# Substitutions in a minibinder against FAM136A

The target was protein FAM136A from Hymenoptera.

Target sequence: MEEQRKRVEDHMTKMVEEIDKMYLRKMQRDMHKCAAQCCENESYSIQKVHTCVENCSSSLNKAQQYVQGEFERIQNRLQRCIMECNDNIKDKMGPNPTQIEVDRYSEEFEKCATKCVDSYCELLPSLEKTMKKVLSKNEFS

Starting binder sequence: MKKSKLEKYEEKRREFFRLDRERKRAAKKWKEADKAGASVAVKQALFLRLIKIAIAIIKVILS

Co-folded model of the target and the binder:
């Protein structure tokens, strides 16, 4: 199971870093540039500057909300898959399992959980493509 | 050896439930921060915490 733990952690970390580097960090940069431009406009009243600056964060806020939602969705899917493996093994084992049964069910859990990790890793390229498509459309922001 | 495996399974189960409670609490804080209009920096920090907890949970249930 150590290999599968490493696969999941590596893929999760890589996906989060990629989305940040390619989209969220750039949107944060753009938010700061937008705010600086608000402050440079000498014709704005104090109130108009504050409203201008507040509006600069709208796109980044929406993007963060979208990214967090998608991350939670795929994470919950993986977690449910592995927990179903555990529940099925518990149901088969009963209250007083023999040593042979314990060893067999341990092997069954590892096979079941590995399938969950395989399915998770197969879905990530598709999820990344969808997220990149959505995040590339600035106005949804 | 059998008892050691059972003790490890029970410890794993306790740690999972602890982490899952922590995850739910962090998710609630994020939603409350978003509703309250918290800054981008505050929501980013809460998101990173959620990622760390999610990774910890997967490591526990796959141990």
């Amino acid at each position: 199971m150590e290999e599968q733990r490493k696969r999941v952690e590596d893929h999760m970390t890589k996906m989060v870093e990629e989305i940040d580097k390619m989209y969220l960090r750039k949107m944060q940069r753009d938010m700061h540039k937008c705010a600086a431009q608000c402050c440079e406009n000498e014709s704005y009243s104090i109130q108009k500057v504050h409203t201008c600056v507040e509006n600069c964060s709208s796109s980044l806020n929406k993007a963060q909300q979208y990214v967090q939602g998608e991350f939670e969705r795929i994470q919950n899917r993986l977690q449910r898959c592995i927990m179903e493996c555990n529940d099925n093994i518990k149901d088969k084992m009963g209250p007083n399992p023999t040593q042979i049964e314990v060893d067999r069910y341990s092997e069954e859990f590892e096979k079941c959980a590995t399938k969950c990790v395989d399915s998770y890793c197969e879905l990530l390229p598709s999820l990344e493509k969808t997220m990149k498509k959505v995040l590339s459309k600035n106005e949804f922001s | 050896m059998k008892k050691s495996k059972l003790e490890k399974y029970e410890e794993k189960r306790r740690e999972f439930f602890r982490l899952d409670r922590e995850r739910k609490r962090a998710a609630k804080k994020w939603k409350e921060a978003d509703k309250a209009g918290a800054s981008v920096a505050v929501k980013q920090a809460l998101f990173l915490r959620l990622i760390k907890i999610a990774i910890a949970i997967i490591k526990v249930i796959l141990s």

All structures and binding effects described here were computed, not observed in experiments.

## 1. Ile51→Val + Ile55→Lys

Computed binding went up sharply with Ile51→Val + Ile55→Lys, both in the binder's second helix. Val51 kept target Phe71 but lost Val16. Ile55 had rested against target Glu9 and Met12, whereas lysine kept Met12 and hydrogen-bonded to Thr13, probably a better match for this partly polar patch. This became the working design.

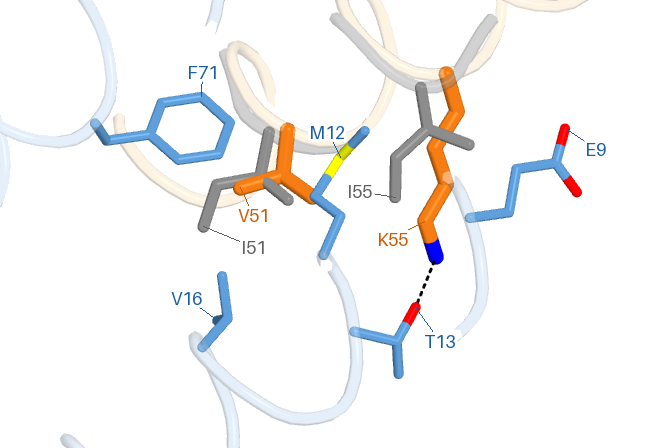
Ile51→Val + Ile55→Lys near target Glu9, Met12, Thr13, Val16 and Phe71, with old side chains gray, new ones orange and target residues blue. In every panel, a dashed line is a polar contact in that particular model; the text goes by what most predictions agree on, which may be fewer bonds.

## 2. Val51→Ile

Val51→Ile scored level with the working design and was not kept. Isoleucine regained target Val16, while binder Val40 and Lys43 lost hydrogen bonds to target Gln64. Because this design differed from the start only by Lys55, that substitution appeared to account for the earlier gain.

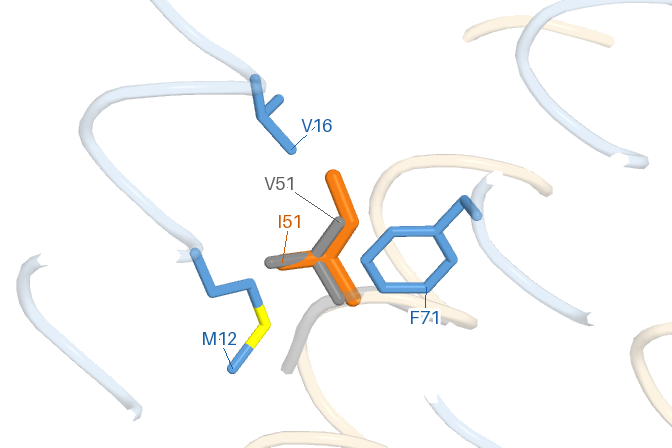
Val51→Ile beside target Met12, Val16 and Phe71.

## 3. Ile61→Arg

Ile61→Arg, near the end of the second helix, was predicted to be damaging and was dropped. Isoleucine had touched target Gln79, Ile82 and Met83, whereas arginine met Ala113 instead, and first-helix contacts shifted. A long, charged side chain probably fitted this largely nonpolar site poorly.

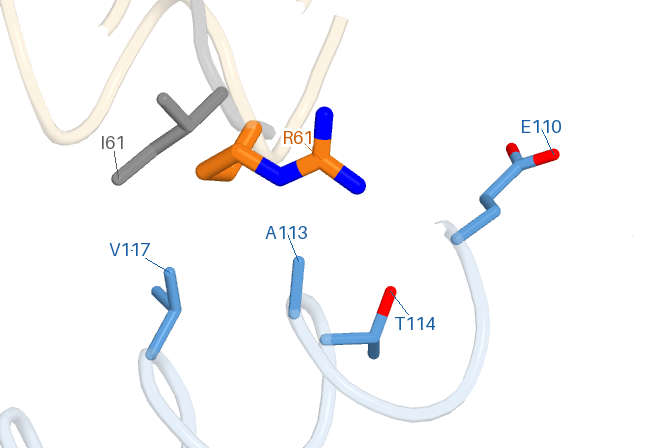
Ile61→Arg near target Glu110, Ala113 and Val117, with the old binder overlaid on the new pose.

## 4. Asp34→Leu

Asp34→Leu, in the first helix, left computed binding about unchanged. Leucine gave up the hydrogen bond to target Gln65 but lay against both Gln65 and Asn61, possibly an even trade. The working design kept Asp34.

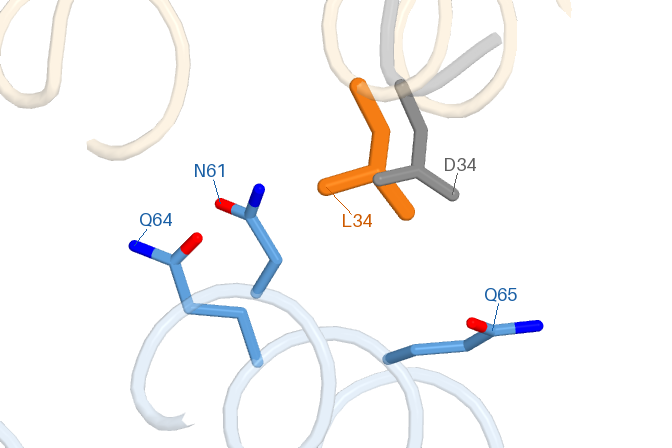
Asp34→Leu beside target Asn61, Gln64 and Gln65.

## 5. Tyr9→Phe + Gln44→Glu

Tyr9→Phe + Gln44→Glu was predicted to be tolerated, but was not adopted. In the first helix, Phe9 preserved tyrosine's contacts with target Asn86, Ile89, Lys90, Met93 and Phe109, suggesting that the hydroxyl was dispensable here. Binder Gln44 had only grazed the target, and glutamate placed a like charge near target Asp20 with no evident net cost.

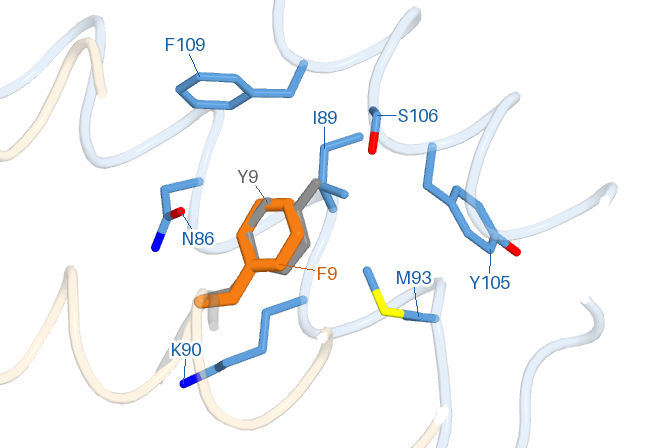
Tyr9→Phe among target Asn86, Ile89, Lys90, Met93 and Phe109.

## 6. Val40→Ser + Lys59→Gln

The second-helix pair Val40→Ser + Lys59→Gln came out even in the prediction. Ser40 lost target Met31 but retained Leu60 and a backbone hydrogen bond with Gln64. Gln59 exchanged contact with target Arg5 for a hydrogen bond to Glu9. Neither was carried forward.

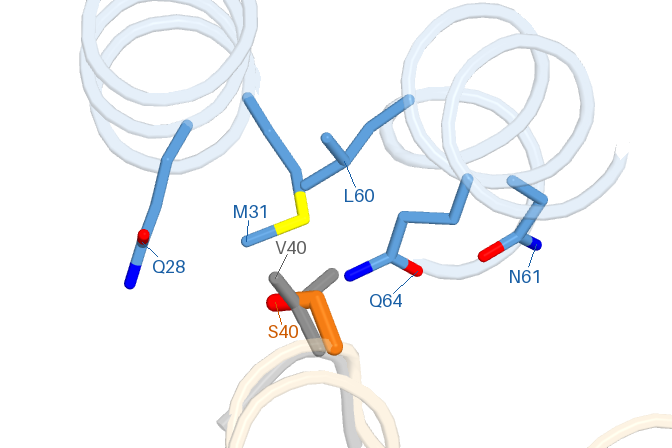
Val40→Ser near target Met31, Leu60 and Gln64.

## 7. Trp30→Met + Leu62→Phe

Trp30→Met + Leu62→Phe scored far below the working design and was discarded. Tryptophan, in the first helix, had covered target Gln64, Gln65 and Gln68, while methionine reached only Gln68. At the binder's C-terminal end, Phe62 gained target Met1 and lost Ile82. Either removing the broad ring at 30 or adding bulk at 62 could have been responsible.

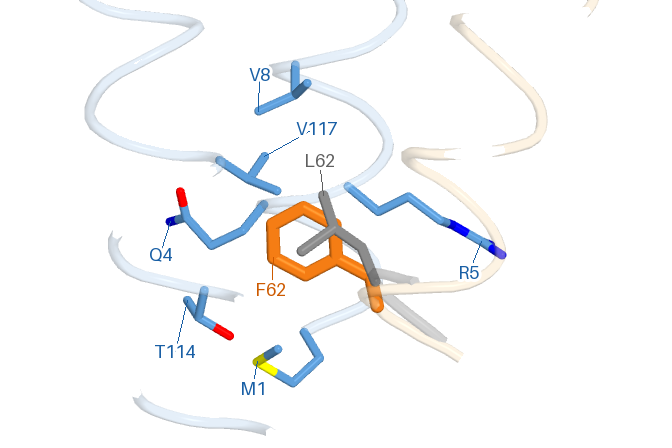
Leu62→Phe near target Met1, Gln4, Arg5 and Val117, with the old binder overlaid on the new pose.

## 8. Lys43→Arg

Computed binding held steady with Lys43→Arg in the second helix. Lysine had hydrogen-bonded to target Asn61 and Gln64, and arginine touched both but bonded only to Asn61. Either long, basic side chain seemed adequate, and lysine stayed.

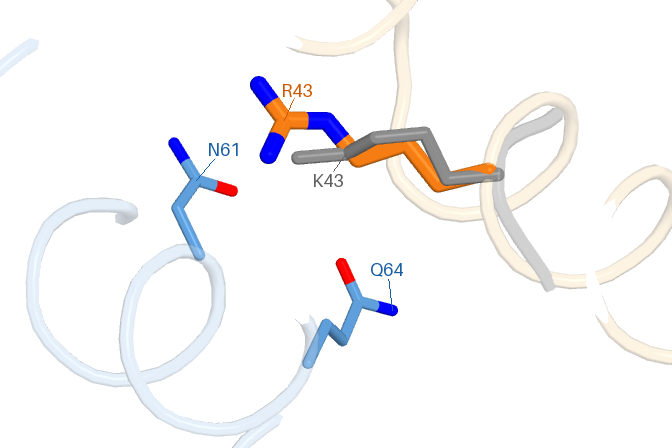
Lys43→Arg beside target Asn61 and Gln64.

## 9. Phe16→Tyr + Phe47→Leu

Phe16→Tyr + Phe47→Leu made little predicted difference and was not kept. Tyr16 retained target Gln79 and Met83. Phe47 had contacted target Val16, Val67, Gln68 and Phe71, whereas leucine merely brushed Val67. New hydrogen bonds from binder Asp20 and Arg23 to target Gln79 and Asn76, respectively, may have offset that loss.

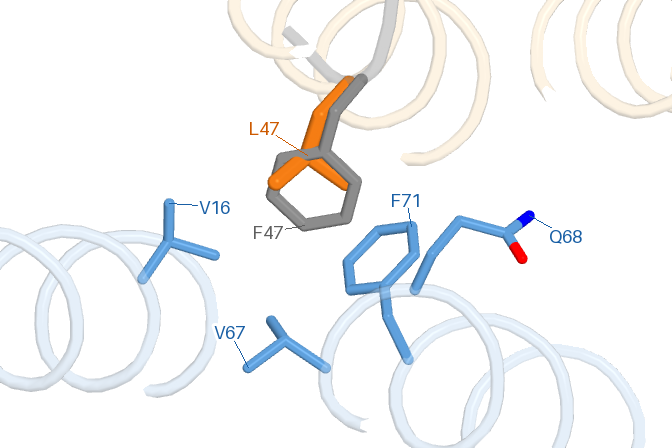
Phe47→Leu among target Val16, Val67, Gln68 and Phe71.

## 10. Arg13→Trp + Lys43→Gln

Arg13→Trp + Lys43→Gln came out behind in the prediction and was dropped. In the first helix, Arg13 had touched target Met83 and formed a salt bridge with Asp87. Tryptophan instead met target Phe109 and hydrogen-bonded to Asn86. The shorter Gln43 lost the hydrogen bonds to target Asn61 and Gln64, a plausible cost, although neither substitution was tested alone.

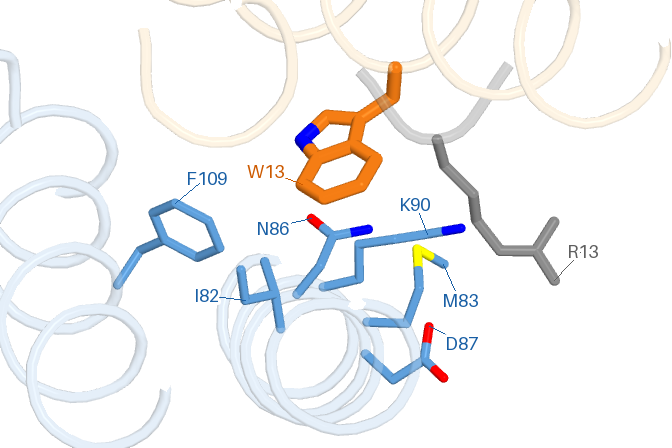
Arg13→Trp near target Met83, Asn86, Asp87 and Phe109.

## 11. Val40→Ser

On its own, Val40→Ser was predicted to be tolerated. Serine again lost target Met31 while keeping Leu60 and Gln64, so the nonpolar contact with Met31 apparently contributed little. Valine remained in the working design.

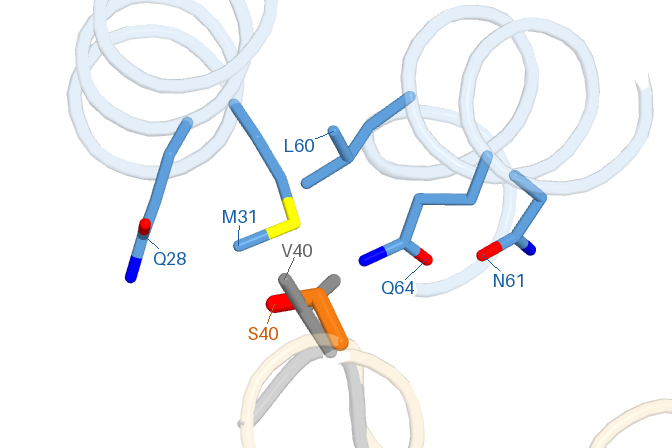
Val40→Ser beside target Met31, Leu60 and Gln64.

## 12. Leu50→His + Lys55→Met

Leu50→His + Lys55→Met, both in the second helix, scored on a par with the working design and was not adopted. Where leucine had simply touched target Gln68, His50 hydrogen-bonded to it and reached Phe71 and Glu72. Met55 lay against target Met12 and Thr13 without lysine's hydrogen bond. A long, unbranched chain may therefore have mattered more than charge at 55, unless histidine masked a loss.

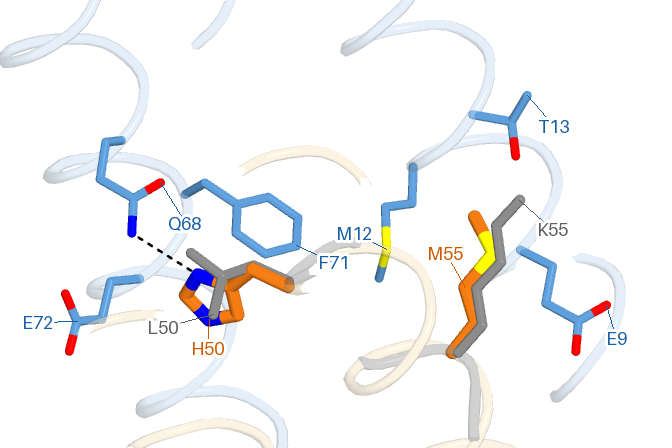
Leu50→His + Lys55→Met near target Met12, Thr13, Gln68, Phe71 and Glu72.

## 13. Arg13→Met

Arg13→Met was predicted to be advantageous and entered the working design. Methionine gave up target Met83 and the Asp87 salt bridge to settle against Ile82, Asn86 and Phe109. Nearby, binder Lys12 gained a salt bridge with target Glu110. A flexible, nonpolar side chain probably suited this mostly hydrophobic patch better than a charged one.

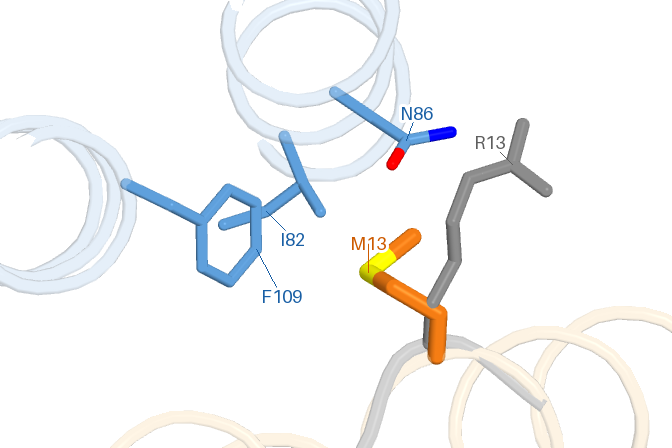
Arg13→Met against target Ile82, Asn86 and Phe109, with the old binder overlaid on the new pose.

## 14. Val51→Leu + Ile61→Leu

Computed binding went down steeply with Val51→Leu + Ile61→Leu, and both were rejected. Leu51 added target Met12 to Val16 and Phe71. Leu61 kept target Ile82 and gained Gln79 but lost Leu78, Ala113 and Val117, and binder Lys12 lost its salt bridge. Both positions stayed hydrophobic, so shape was the likelier cause, though the effect could not be assigned to either one.

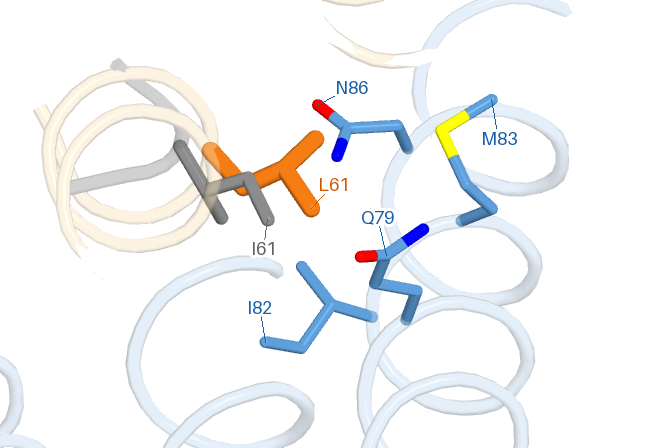
Ile61→Leu near target Gln79, Ile82 and Met83, with the old binder overlaid on the new pose.

## 15. Phe17→Tyr + Leu62→Met

The prediction was essentially unchanged by Phe17→Tyr + Leu62→Met. Tyr17 stayed on target Met83, and Met62 added target Gln4 to Met1, Arg5 and Val117. Both seemed to preserve the earlier packing, although binder Ile61 lost target Leu78 and Ala113. Neither was retained.

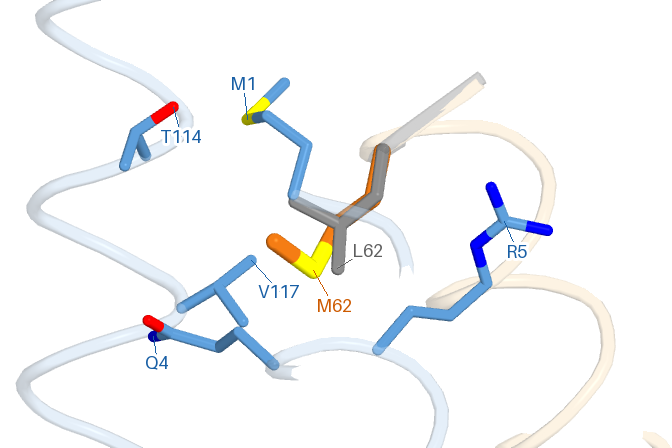
Leu62→Met among target Met1, Gln4, Arg5 and Val117.

## 16. Val51→Ile

With binder Met13 now present, Val51→Ile again scored level. Both side chains reached target Val16 and Phe71, so the extra carbon apparently added little. Valine stayed.

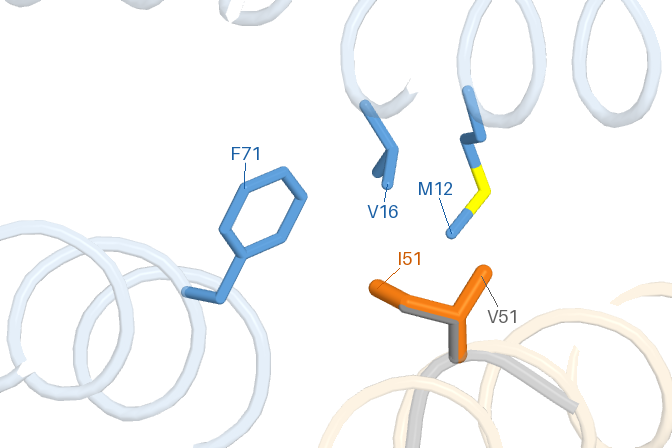
Val51→Ile near target Met12, Val16 and Phe71.

## 17. Phe17→Leu

Phe17→Leu, in the first helix, was predicted to be tolerated but was not adopted. Leucine maintained the contact with target Met83, suggesting that an aromatic ring was unnecessary there.

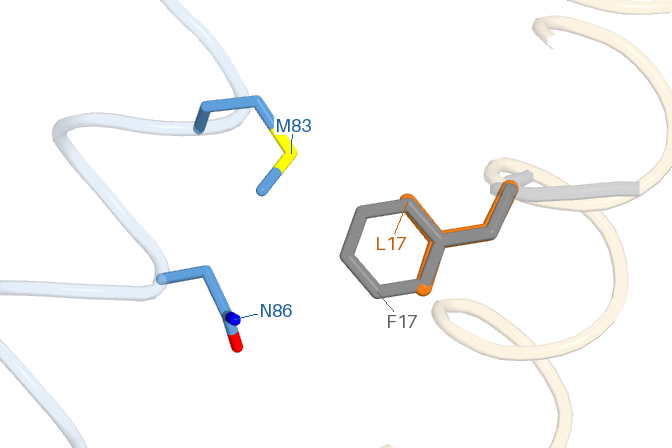
Phe17→Leu beside target Met83 and Asn86.

## Final design and predicted preferences

Design 13 was the best overall. It carried Arg13→Met + Ile51→Val + Ile55→Lys and came out far ahead of the start in the prediction, with a confidently modelled interface.

Final binder sequence: MKKSKLEKYEEKMREFFRLDRERKRAAKKWKEADKAGASVAVKQALFLRLVKIAKAIIKVILS

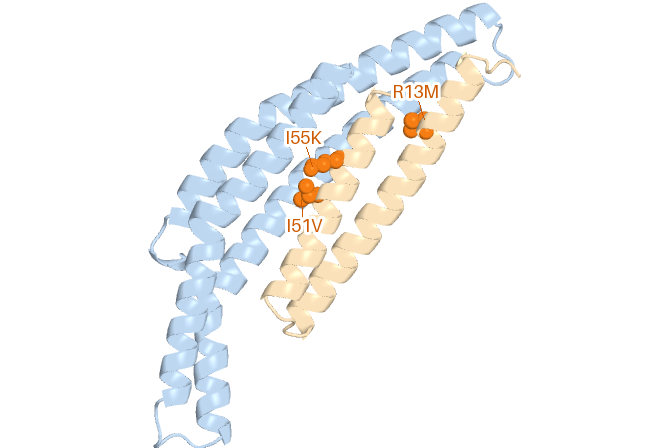
The final complex, with the target pale blue, the binder pale orange and side chains that differ from the start as orange spheres.

The predictions favored long, unbranched side chains at two binder positions: methionine at 13, against target Ile82 and Phe109, and lysine (or possibly methionine) at 55, beside target Met12 and Thr13. They also favored keeping β-branched hydrophobic residues: valine or isoleucine at 51, against target Phe71, and isoleucine at 61, among target Leu78, Ile82 and Val117.

Binder Trp30, lysine or arginine at 43, and leucine or methionine at 62 supported the rest of the modelled interface. Binder positions 9, 16, 17, 34, 40, 44, 47, 50 and 59 accepted the alternatives tried, many only in pairs.

The predictions argued against arginine at 61 and against three pairs whose members were never separated: Trp13 with Gln43 and, more strongly, Met30 with Phe62 and Leu51 with Leu61.